The target is a VOC domain-containing protein, or possibly one domain of it: MKILQTLSRLYVNDLTSALEFHEELLGSPAAMRFKIPQIGLELAQIENILLIAGSDEALKPFRSTQATFLVDSLDEFKAYLEEKGAEILRGPNKVPTGKNMTVKHPDGSIVEYVEHSNRPENKK

The starting design is a 93-residue minibinder: MESFKEFTKAFFKGLEKFFNEKGFNFNSERDLAYITMFNFLEEVIVKMEAKDEESKKKVKDIMLTFLDQLLDEFGEEDAKEFLKLFEEFLKEQ

Predicted structure:
Amino acid sequence: MKILQTLSRLYVNDLTSALEFHEELLGSPAAMRFKIPQIGLELAQIENILLIAGSDEALKPFRSTQATFLVDSLDEFKAYLEEKGAEILRGPNKVPTGKNMTVKHPDGSIVEYVEHSNRPENKK
Amino acid sequence: MESFKEFTKAFFKGLEKFFNEKGFNFNSERDLAYITMFNFLEEVIVKMEAKDEESKKKVKDIMLTFLDQLLDEFGEEDAKEFLKLFEEFLKEQ
């Protein structure tokens, strides 16, 4: 049972200015950008940061989730976290890249847990 | 309700098949971005709680708009291949 990576969610009101700042700070361009105009959101991923931009109203349903942990086994983490008194708020659910769940830890922090469905074993 | 749920499953299943066929390596920075973007899209769908036909139509529109942006990233030929696979899956419903 291992956390492979920790990713941050940053909620901002304007994607353009946030991208300019974070791309300069990190020395790296955004790897990907997406828009969800129907709900007034724009997204960008830069290294380990997901920027989520929109009005305060547009952000409200999402801003409680603070981080994403990439893990080796979602089922093992679910069993462990429930034993420790955490609450599964969402999932487990299947997505194209694997499966995910959202967990409220006993301290009230909210984290998304993500398992890759499979990645090709490295040809070493 | 079931029809909508099946549409959502077909959408994500088609994307999974498409990515597997293209041989995506989910260890790169771009693959990390795909991981976070698709997980967020799934969260949006769940949190919209599409209960009526207008809300279901909005969620389908969000999914198709997201797909268009994704498939523009891969180019026109790959987008056509995905749409063909997705349409075939829906017809088998």

The site is a set of target strands and their flanking loops. Binder helix 2 lies across the strands, meeting nonpolar target residues such as Met32, Phe34, Leu43 and Ile52, along with the charged Arg9 and Arg90. Helix 1 rests on target Pro96, while helix 3 follows the target from Phe34 to Gln38. All structures and changes in binding here come from computation, not experiment.

## Mutant 1: T65D

Binder Thr65, in helix 3, rests on target Pro37 and hydrogen-bonds to Gln38. The swap to aspartate is predicted to be neutral. Asp65 still bonds to target Gln38, which may be enough here, although the Pro37 contact and a hydrogen bond from binder Asp61 disappear. The starting sequence remains the working design.

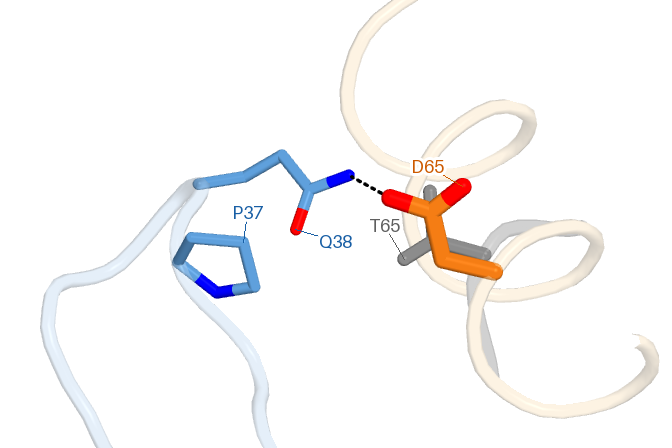
T65D beside target Pro37 and Gln38, with the old side chain gray, the new one orange and target residues blue. The close-ups each come from a single predicted structure, whose polar contacts are dashed; some don't hold up in repeat predictions, and the text doesn't count them.

## Mutant 2: F12N/F26V

Binder Phe12, in helix 1, touches target Pro96, and Phe26, in the following loop, lies against target Thr97 and His116. The pair is predicted to be helpful and becomes the working design. Asn12 stays on Pro96, while Val26 meets target Leu4 and makes a backbone hydrogen bond to Gln5. A smaller side chain may let the loop settle along that strand, but neither swap can be credited alone.

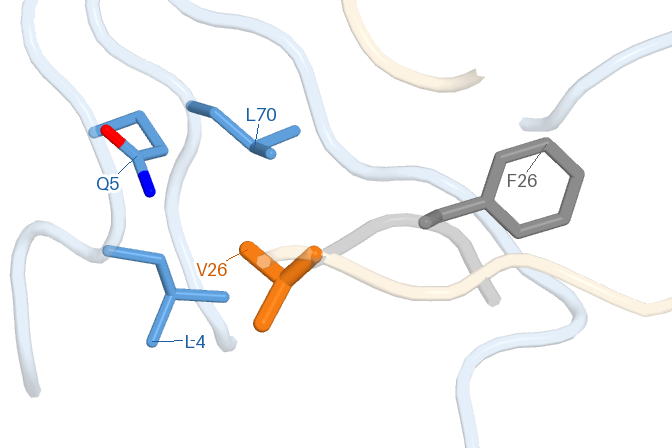
F26V near target Leu4, Gln5 and Leu70, with the old binder laid onto the new pose.

## Mutant 3: N12G

Glycine replaces binder Asn12, which sits against target Pro96. This is predicted to be harmful, so Asn12 stays. Gly12 only grazes the proline, and binder Leu15 loses it too. The likely costs are the missing side chain and glycine's tendency to loosen a helix.

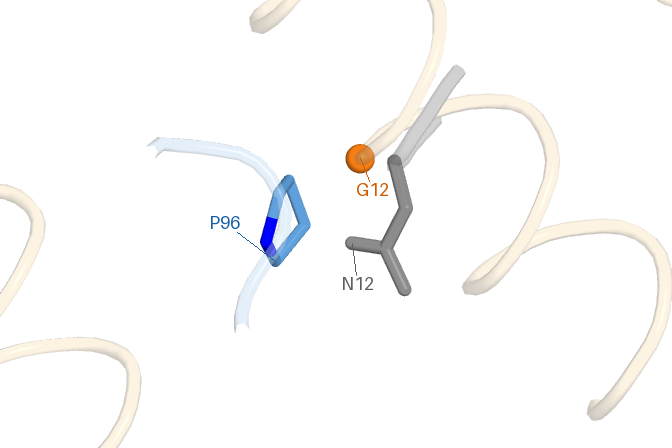
N12G beside target Pro96.

## Mutant 4: V26W/L32Q

Binder Val26 contacts target Leu4 and Gln5, and binder Leu32, in helix 2, also leans on Gln5. Together the swaps are predicted to be deleterious and are dropped. Trp26 lies instead on target His116 and Asn118 through Pro120, Gln32 makes little contact, and binder Glu29 leaves target Ala31 and Glu47. The large ring may pull the start of helix 2 away, though losing the leucine could also matter.

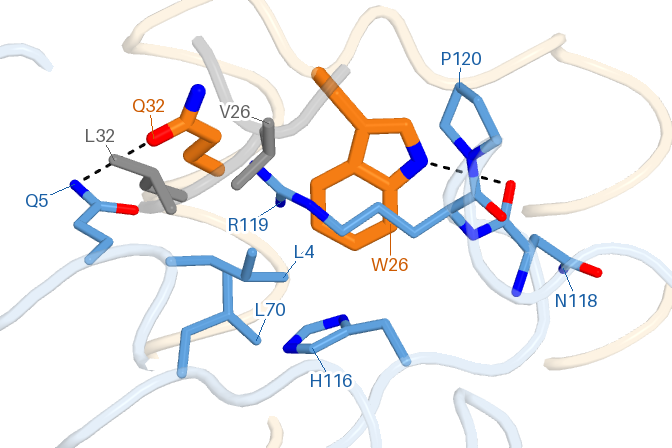
V26W/L32Q with target Leu4, Gln5, His116 and Asn118 through Pro120.

## Mutant 5: I35A/N39S

In helix 2, binder Ile35 touches target Thr97 and His116, while binder Asn39 hydrogen-bonds to target Asn100 and touches Val114. Shrinking both is predicted to be harmful, and neither swap is kept. Ala35 and Ser39 retain those partners, but binder Val26 and Leu32 lose contacts with target Gln5. The smaller side chains may fill the space less well.

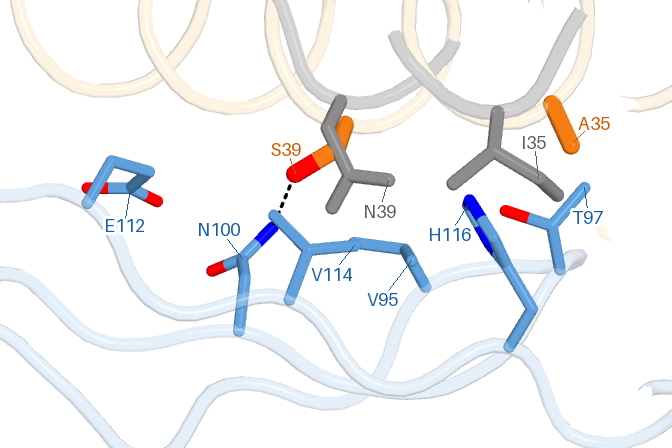
I35A/N39S among target Thr97, Asn100, Val114 and His116.

## Mutant 6: I62R

Binder Ile62, in helix 3, fits against target Ile36 and Gln38. Arginine here is predicted to be severely deleterious and is discarded. The mutant cannot be placed reliably on the target, so its contacts are unknown. A long, charged side chain probably does not fit this snug, partly nonpolar spot.

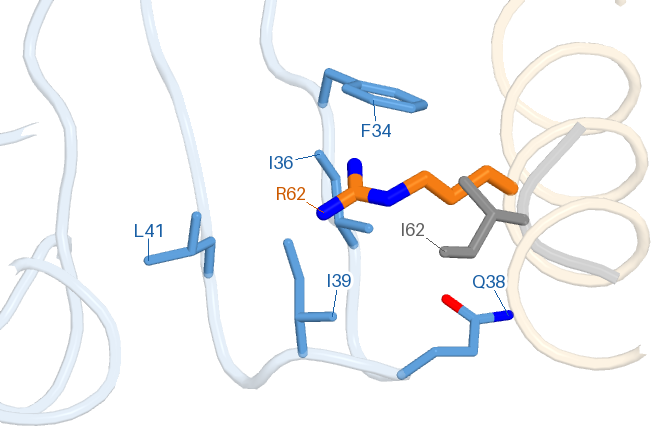
I62R laid onto the earlier design's pose, near target Phe34, Ile36, Gln38, Ile39 and Leu41.

## Mutant 7: E21Y/E43Y

Binder Glu21, in helix 1, just brushes target Asn118. Binder Glu43, in helix 2, forms a salt bridge with target Arg9, touches Phe62 and sits near the like-charged Glu112. The double swap is predicted to be harmless, but is not carried forward. Tyr21 has no lasting contact, and Tyr43 lies on target Phe62 and Arg90. Ring packing and reduced repulsion may offset the lost salt bridge.

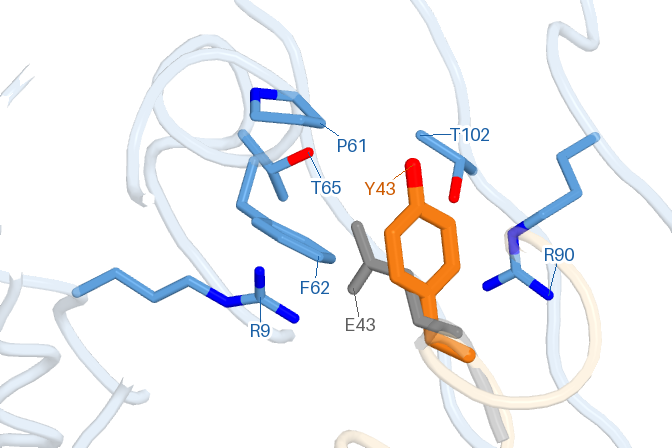
E43Y with target Arg9, Pro61, Phe62 and Arg90.

## Mutant 8: E43Q

Glutamine keeps the shape of binder Glu43 but removes its charge beside target Arg9 and Glu112. The swap is predicted to be deleterious, and glutamate remains. Gln43 hydrogen-bonds to both target residues. Plausibly these bonds fall short of the salt bridge, and glutamine lacks a ring like tyrosine's to compensate.

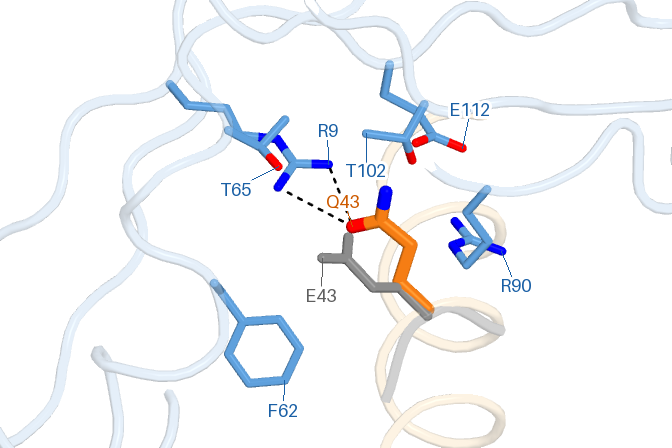
E43Q with target Arg9, Phe62 and Glu112.

## Mutant 9: F24T

Binder Phe24, in the loop, nestles against target Leu70, His116 and Arg119, and its backbone bonds to that of Asn118. Threonine is predicted to be very harmful and is rejected. Thr24 holds no stable contact, and binder Val26 loses its bond to target Gln5. The ring seems to anchor the loop in this design.

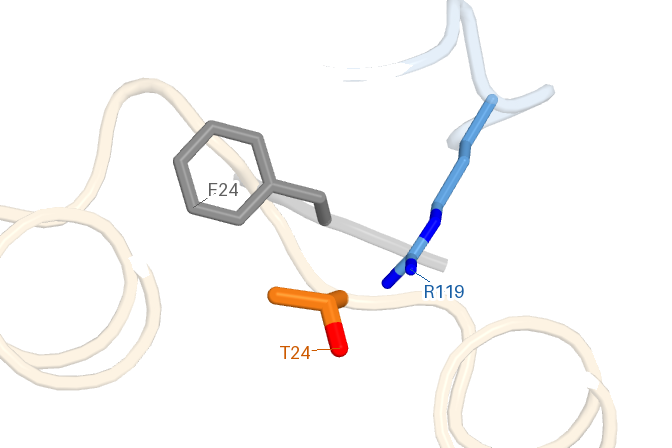
F24T near target Arg119, with the old binder superimposed on the new pose.

## Mutant 10: N39D

Binder Asn39, bonded to target Asn100 and touching Val114, gains a negative charge with little change in size. This is predicted to be beneficial and enters the working design. Asp39 keeps Val114 and now hydrogen-bonds to target His116. A carboxylate is a good acceptor for histidine, which may outweigh the loss of the salt bridge between binder Glu42 and target Arg90.

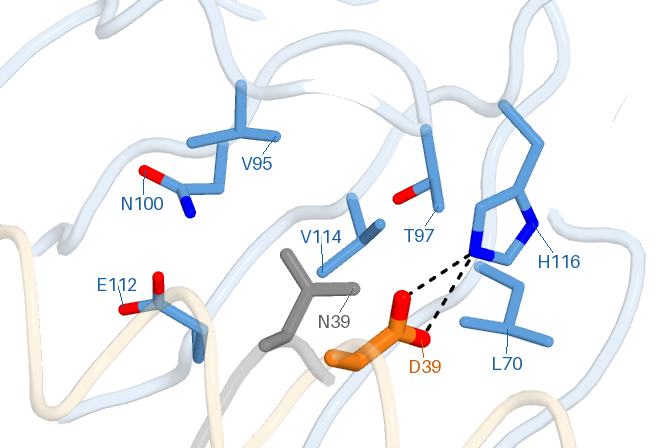
N39D among target Asn100, Glu112, Val114 and His116.

## Mutant 11: Y34W/M37R

Binder Tyr34 and Met37, in helix 2, both touch target Met32, and Met37 also covers target Phe34, Leu43, Ala44 and Gln45. The mutant is predicted to be harmful and is set aside. Trp34 finds no consistent partner, and Arg37 reaches only Met32 and Phe34. Charge on this mostly nonpolar patch is a likely cause, although the swaps are not tested separately.

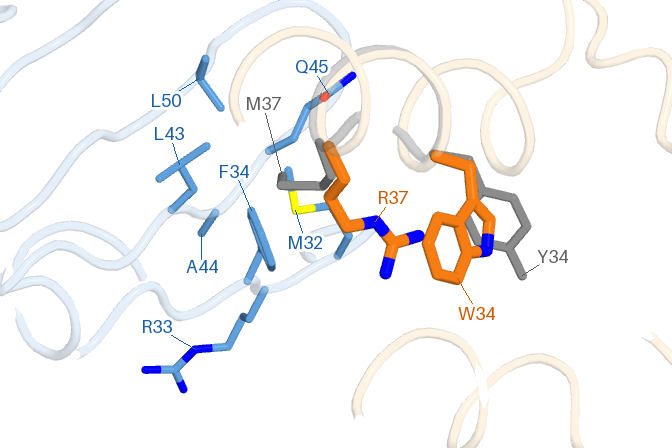
Y34W/M37R over target Met32, Phe34, Leu43, Ala44 and Gln45.

## Mutant 12: I35L

Binder Ile35, now resting on target His116, becomes its isomer leucine. The change is predicted to be strongly deleterious, so isoleucine stays. Leu35 touches target Thr97 and His116, but binder Leu15, Phe19 and Asn20 lose contacts with target Thr97, His116 and Ser117, respectively. The different branching may crowd helix 1 off the surface.

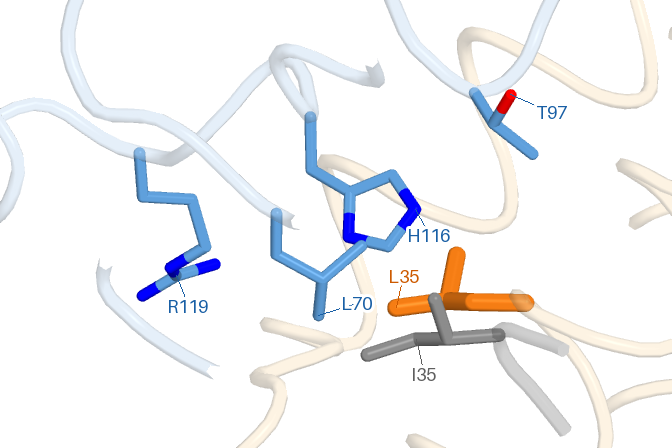
I35L with target Leu70, Thr97, His116 and Arg119.

## Mutant 13: R30K/F40Y

In helix 2, binder Arg30 has no regular target partner, whereas binder Phe40 sits among target Arg9, Ile36, Leu41, Leu43, Ile52 and Phe62. The pair is predicted to be helpful, and both swaps join the working design. Lys30 also stays free. Tyr40 trades target Leu41 and Phe62 for Leu50. Its hydroxyl may suit a pocket bordered by arginine, though no hydrogen bond appears.

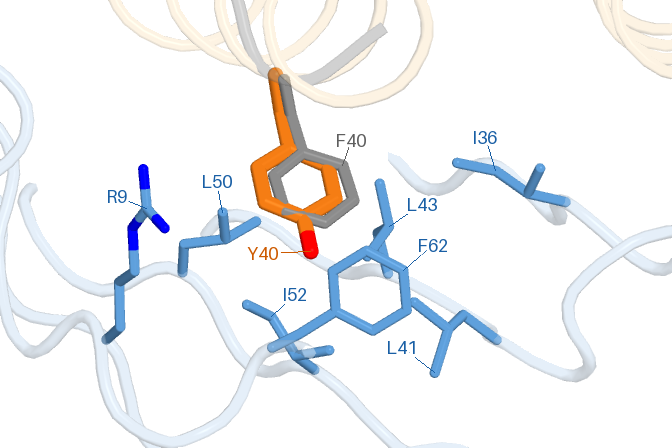
F40Y among target Arg9, Ile36, Leu41, Leu43, Leu50, Ile52 and Phe62.

## Mutant 14: F38A

Binder Phe38, in helix 2, has no persistent target contact in the working design. Trimming it to alanine is predicted to be very harmful, and the ring is retained. Ala38 skims target Thr97, while binder Ala33 leaves target Met32 and binder Lys47 leaves target Pro61. Direct contacts at position 38 do not explain the result; the ring may support the binder's own helix packing.

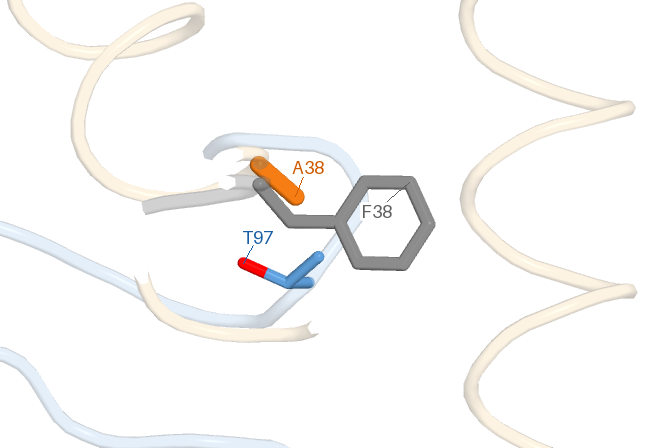
F38A beside target Thr97.

## Mutant 15: Y40F

Binder Tyr40, against target Arg9, Ile36, Leu43, Leu50 and Ile52, reverts to phenylalanine while Lys30 remains. Removing the hydroxyl is predicted to be highly deleterious, so Tyr40 stays. The ring regains target Leu41 and Phe62 and gives up Leu50. This isolates position 40 and points to tyrosine as the source of the gain in mutant 13, perhaps through how the ring is seated.

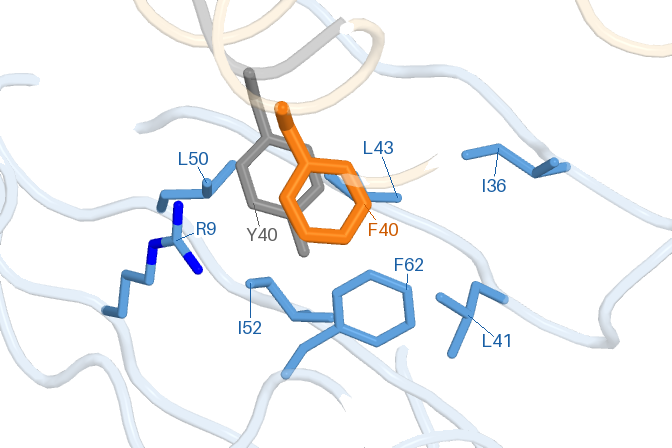
Y40F with target Arg9, Leu41, Leu50 and Phe62.

## Mutant 16: Y34A/Y40F

The same reversion in the pocket is joined by alanine at binder Tyr34, which touches target Met32. This combination is predicted to be severely harmful and is dropped. Ala34 still reaches Met32, and Phe40 sits as in mutant 15. Since Y40F alone carries a large penalty, the effect of Y34A is unresolved.

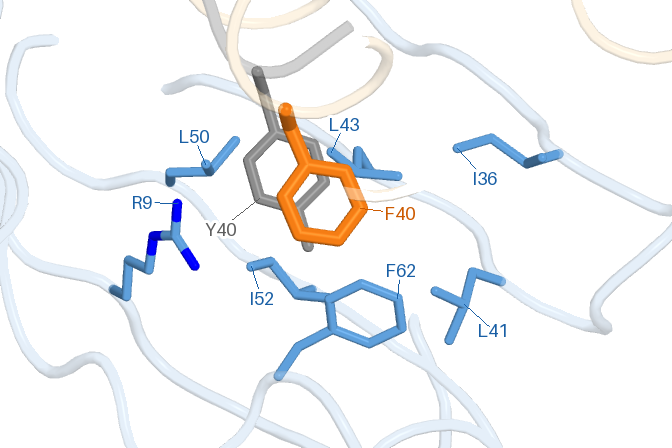
The Y40F swap of Y34A/Y40F, with target Arg9, Ile36, Leu43 and Ile52.

## Mutant 17: T65D

Aspartate again replaces binder Thr65, which still touches target Pro37 and bonds to Gln38. In this background it is predicted to be strongly deleterious and is not kept. Asp65 again holds only Gln38, but now binder Lys47 shifts from target Pro61 to target Thr65, and binder Glu73 loses target Met32. The local contacts do not explain the contrast with mutant 1; the current pose may tolerate a shift less well.

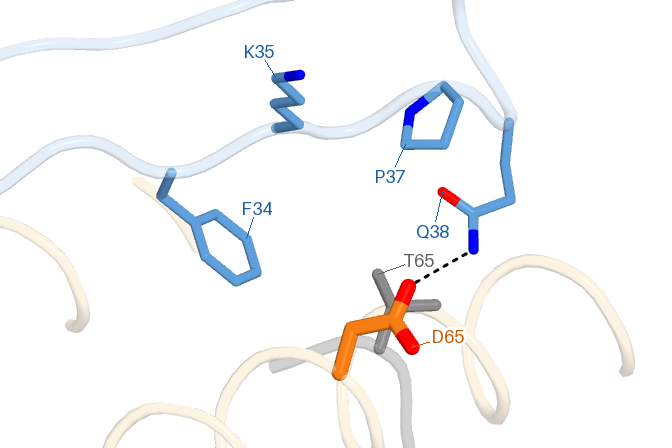
T65D near target Phe34, Lys35, Pro37 and Gln38.

## Mutant 18: E16D/E42R

Binder Glu16, in helix 1, touches target Pro96. Binder Glu42, in helix 2, lies along target Val95 through Thr97 and hydrogen-bonds to the threonine's backbone and side chain. The swaps are predicted to be very harmful, leaving the working design unchanged. Asp16 only brushes target Ser117 and Asn118, and Arg42 keeps just Val95. A weakened hold on the Pro96 loop is the probable cause, and either swap could contribute.

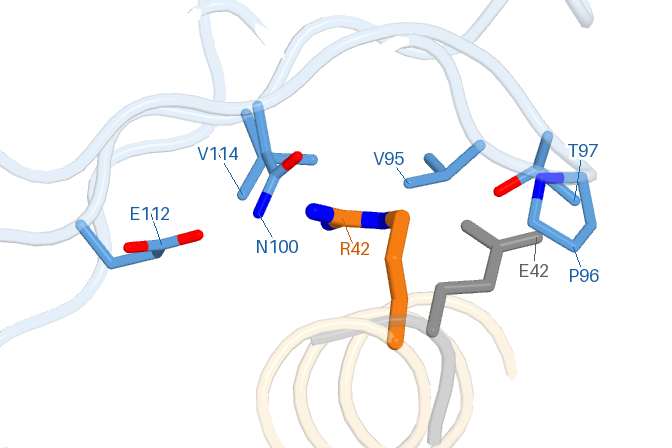
E42R beside target Val95, Pro96, Thr97 and Asn100.

## The final design

The best design is mutant 13, which carries F12N/F26V/R30K/N39D/F40Y and is predicted to bind far better than the start: MESFKEFTKAFNKGLEKFFNEKGFNVNSEKDLAYITMFDYLEEVIVKMEAKDEESKKKVKDIMLTFLDQLLDEFGEEDAKEFLKLFEEFLKEQ

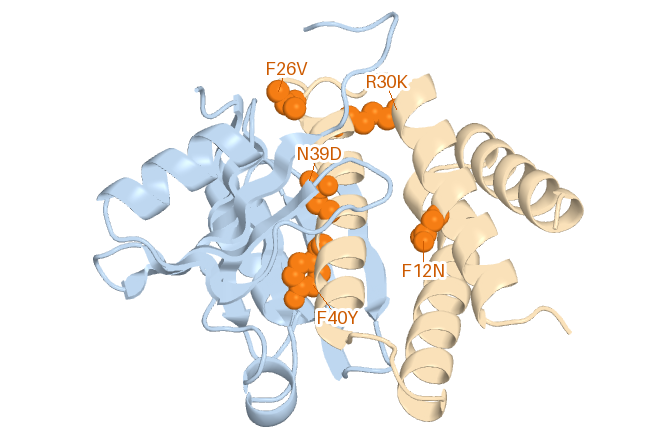
The final complex, with the target pale blue, the binder pale orange and side chains that differ from the start as orange spheres.

The predictions favor an interface built around binder helix 2. It does best with tyrosine at 40, in the pocket of target Arg9, Ile36, Leu43, Leu50 and Ile52, and with aspartate at 39 and isoleucine at 35 against target His116. Position 43 suits glutamate paired with target Arg9, with tyrosine apparently tolerated and glutamine disfavored. Paired swaps give less certain support for methionine at 37 on the nonpolar strand surface, glutamate at 42 beside target Thr97, and a compact valine at loop position 26 near target Gln5.

Around this core, the models favor keeping binder Phe24 in the loop, Ile62 against target Ile36, Thr65 at target Pro37 and Gln38, and a side chain at 12 that reaches target Pro96. They disfavor arginine on the nonpolar patches and the removal of binder Phe38, despite its lack of direct contact. Even conservative swaps at 35 and 40 carry large predicted costs, and a swap that is neutral in one design can be harmful once other positions have changed.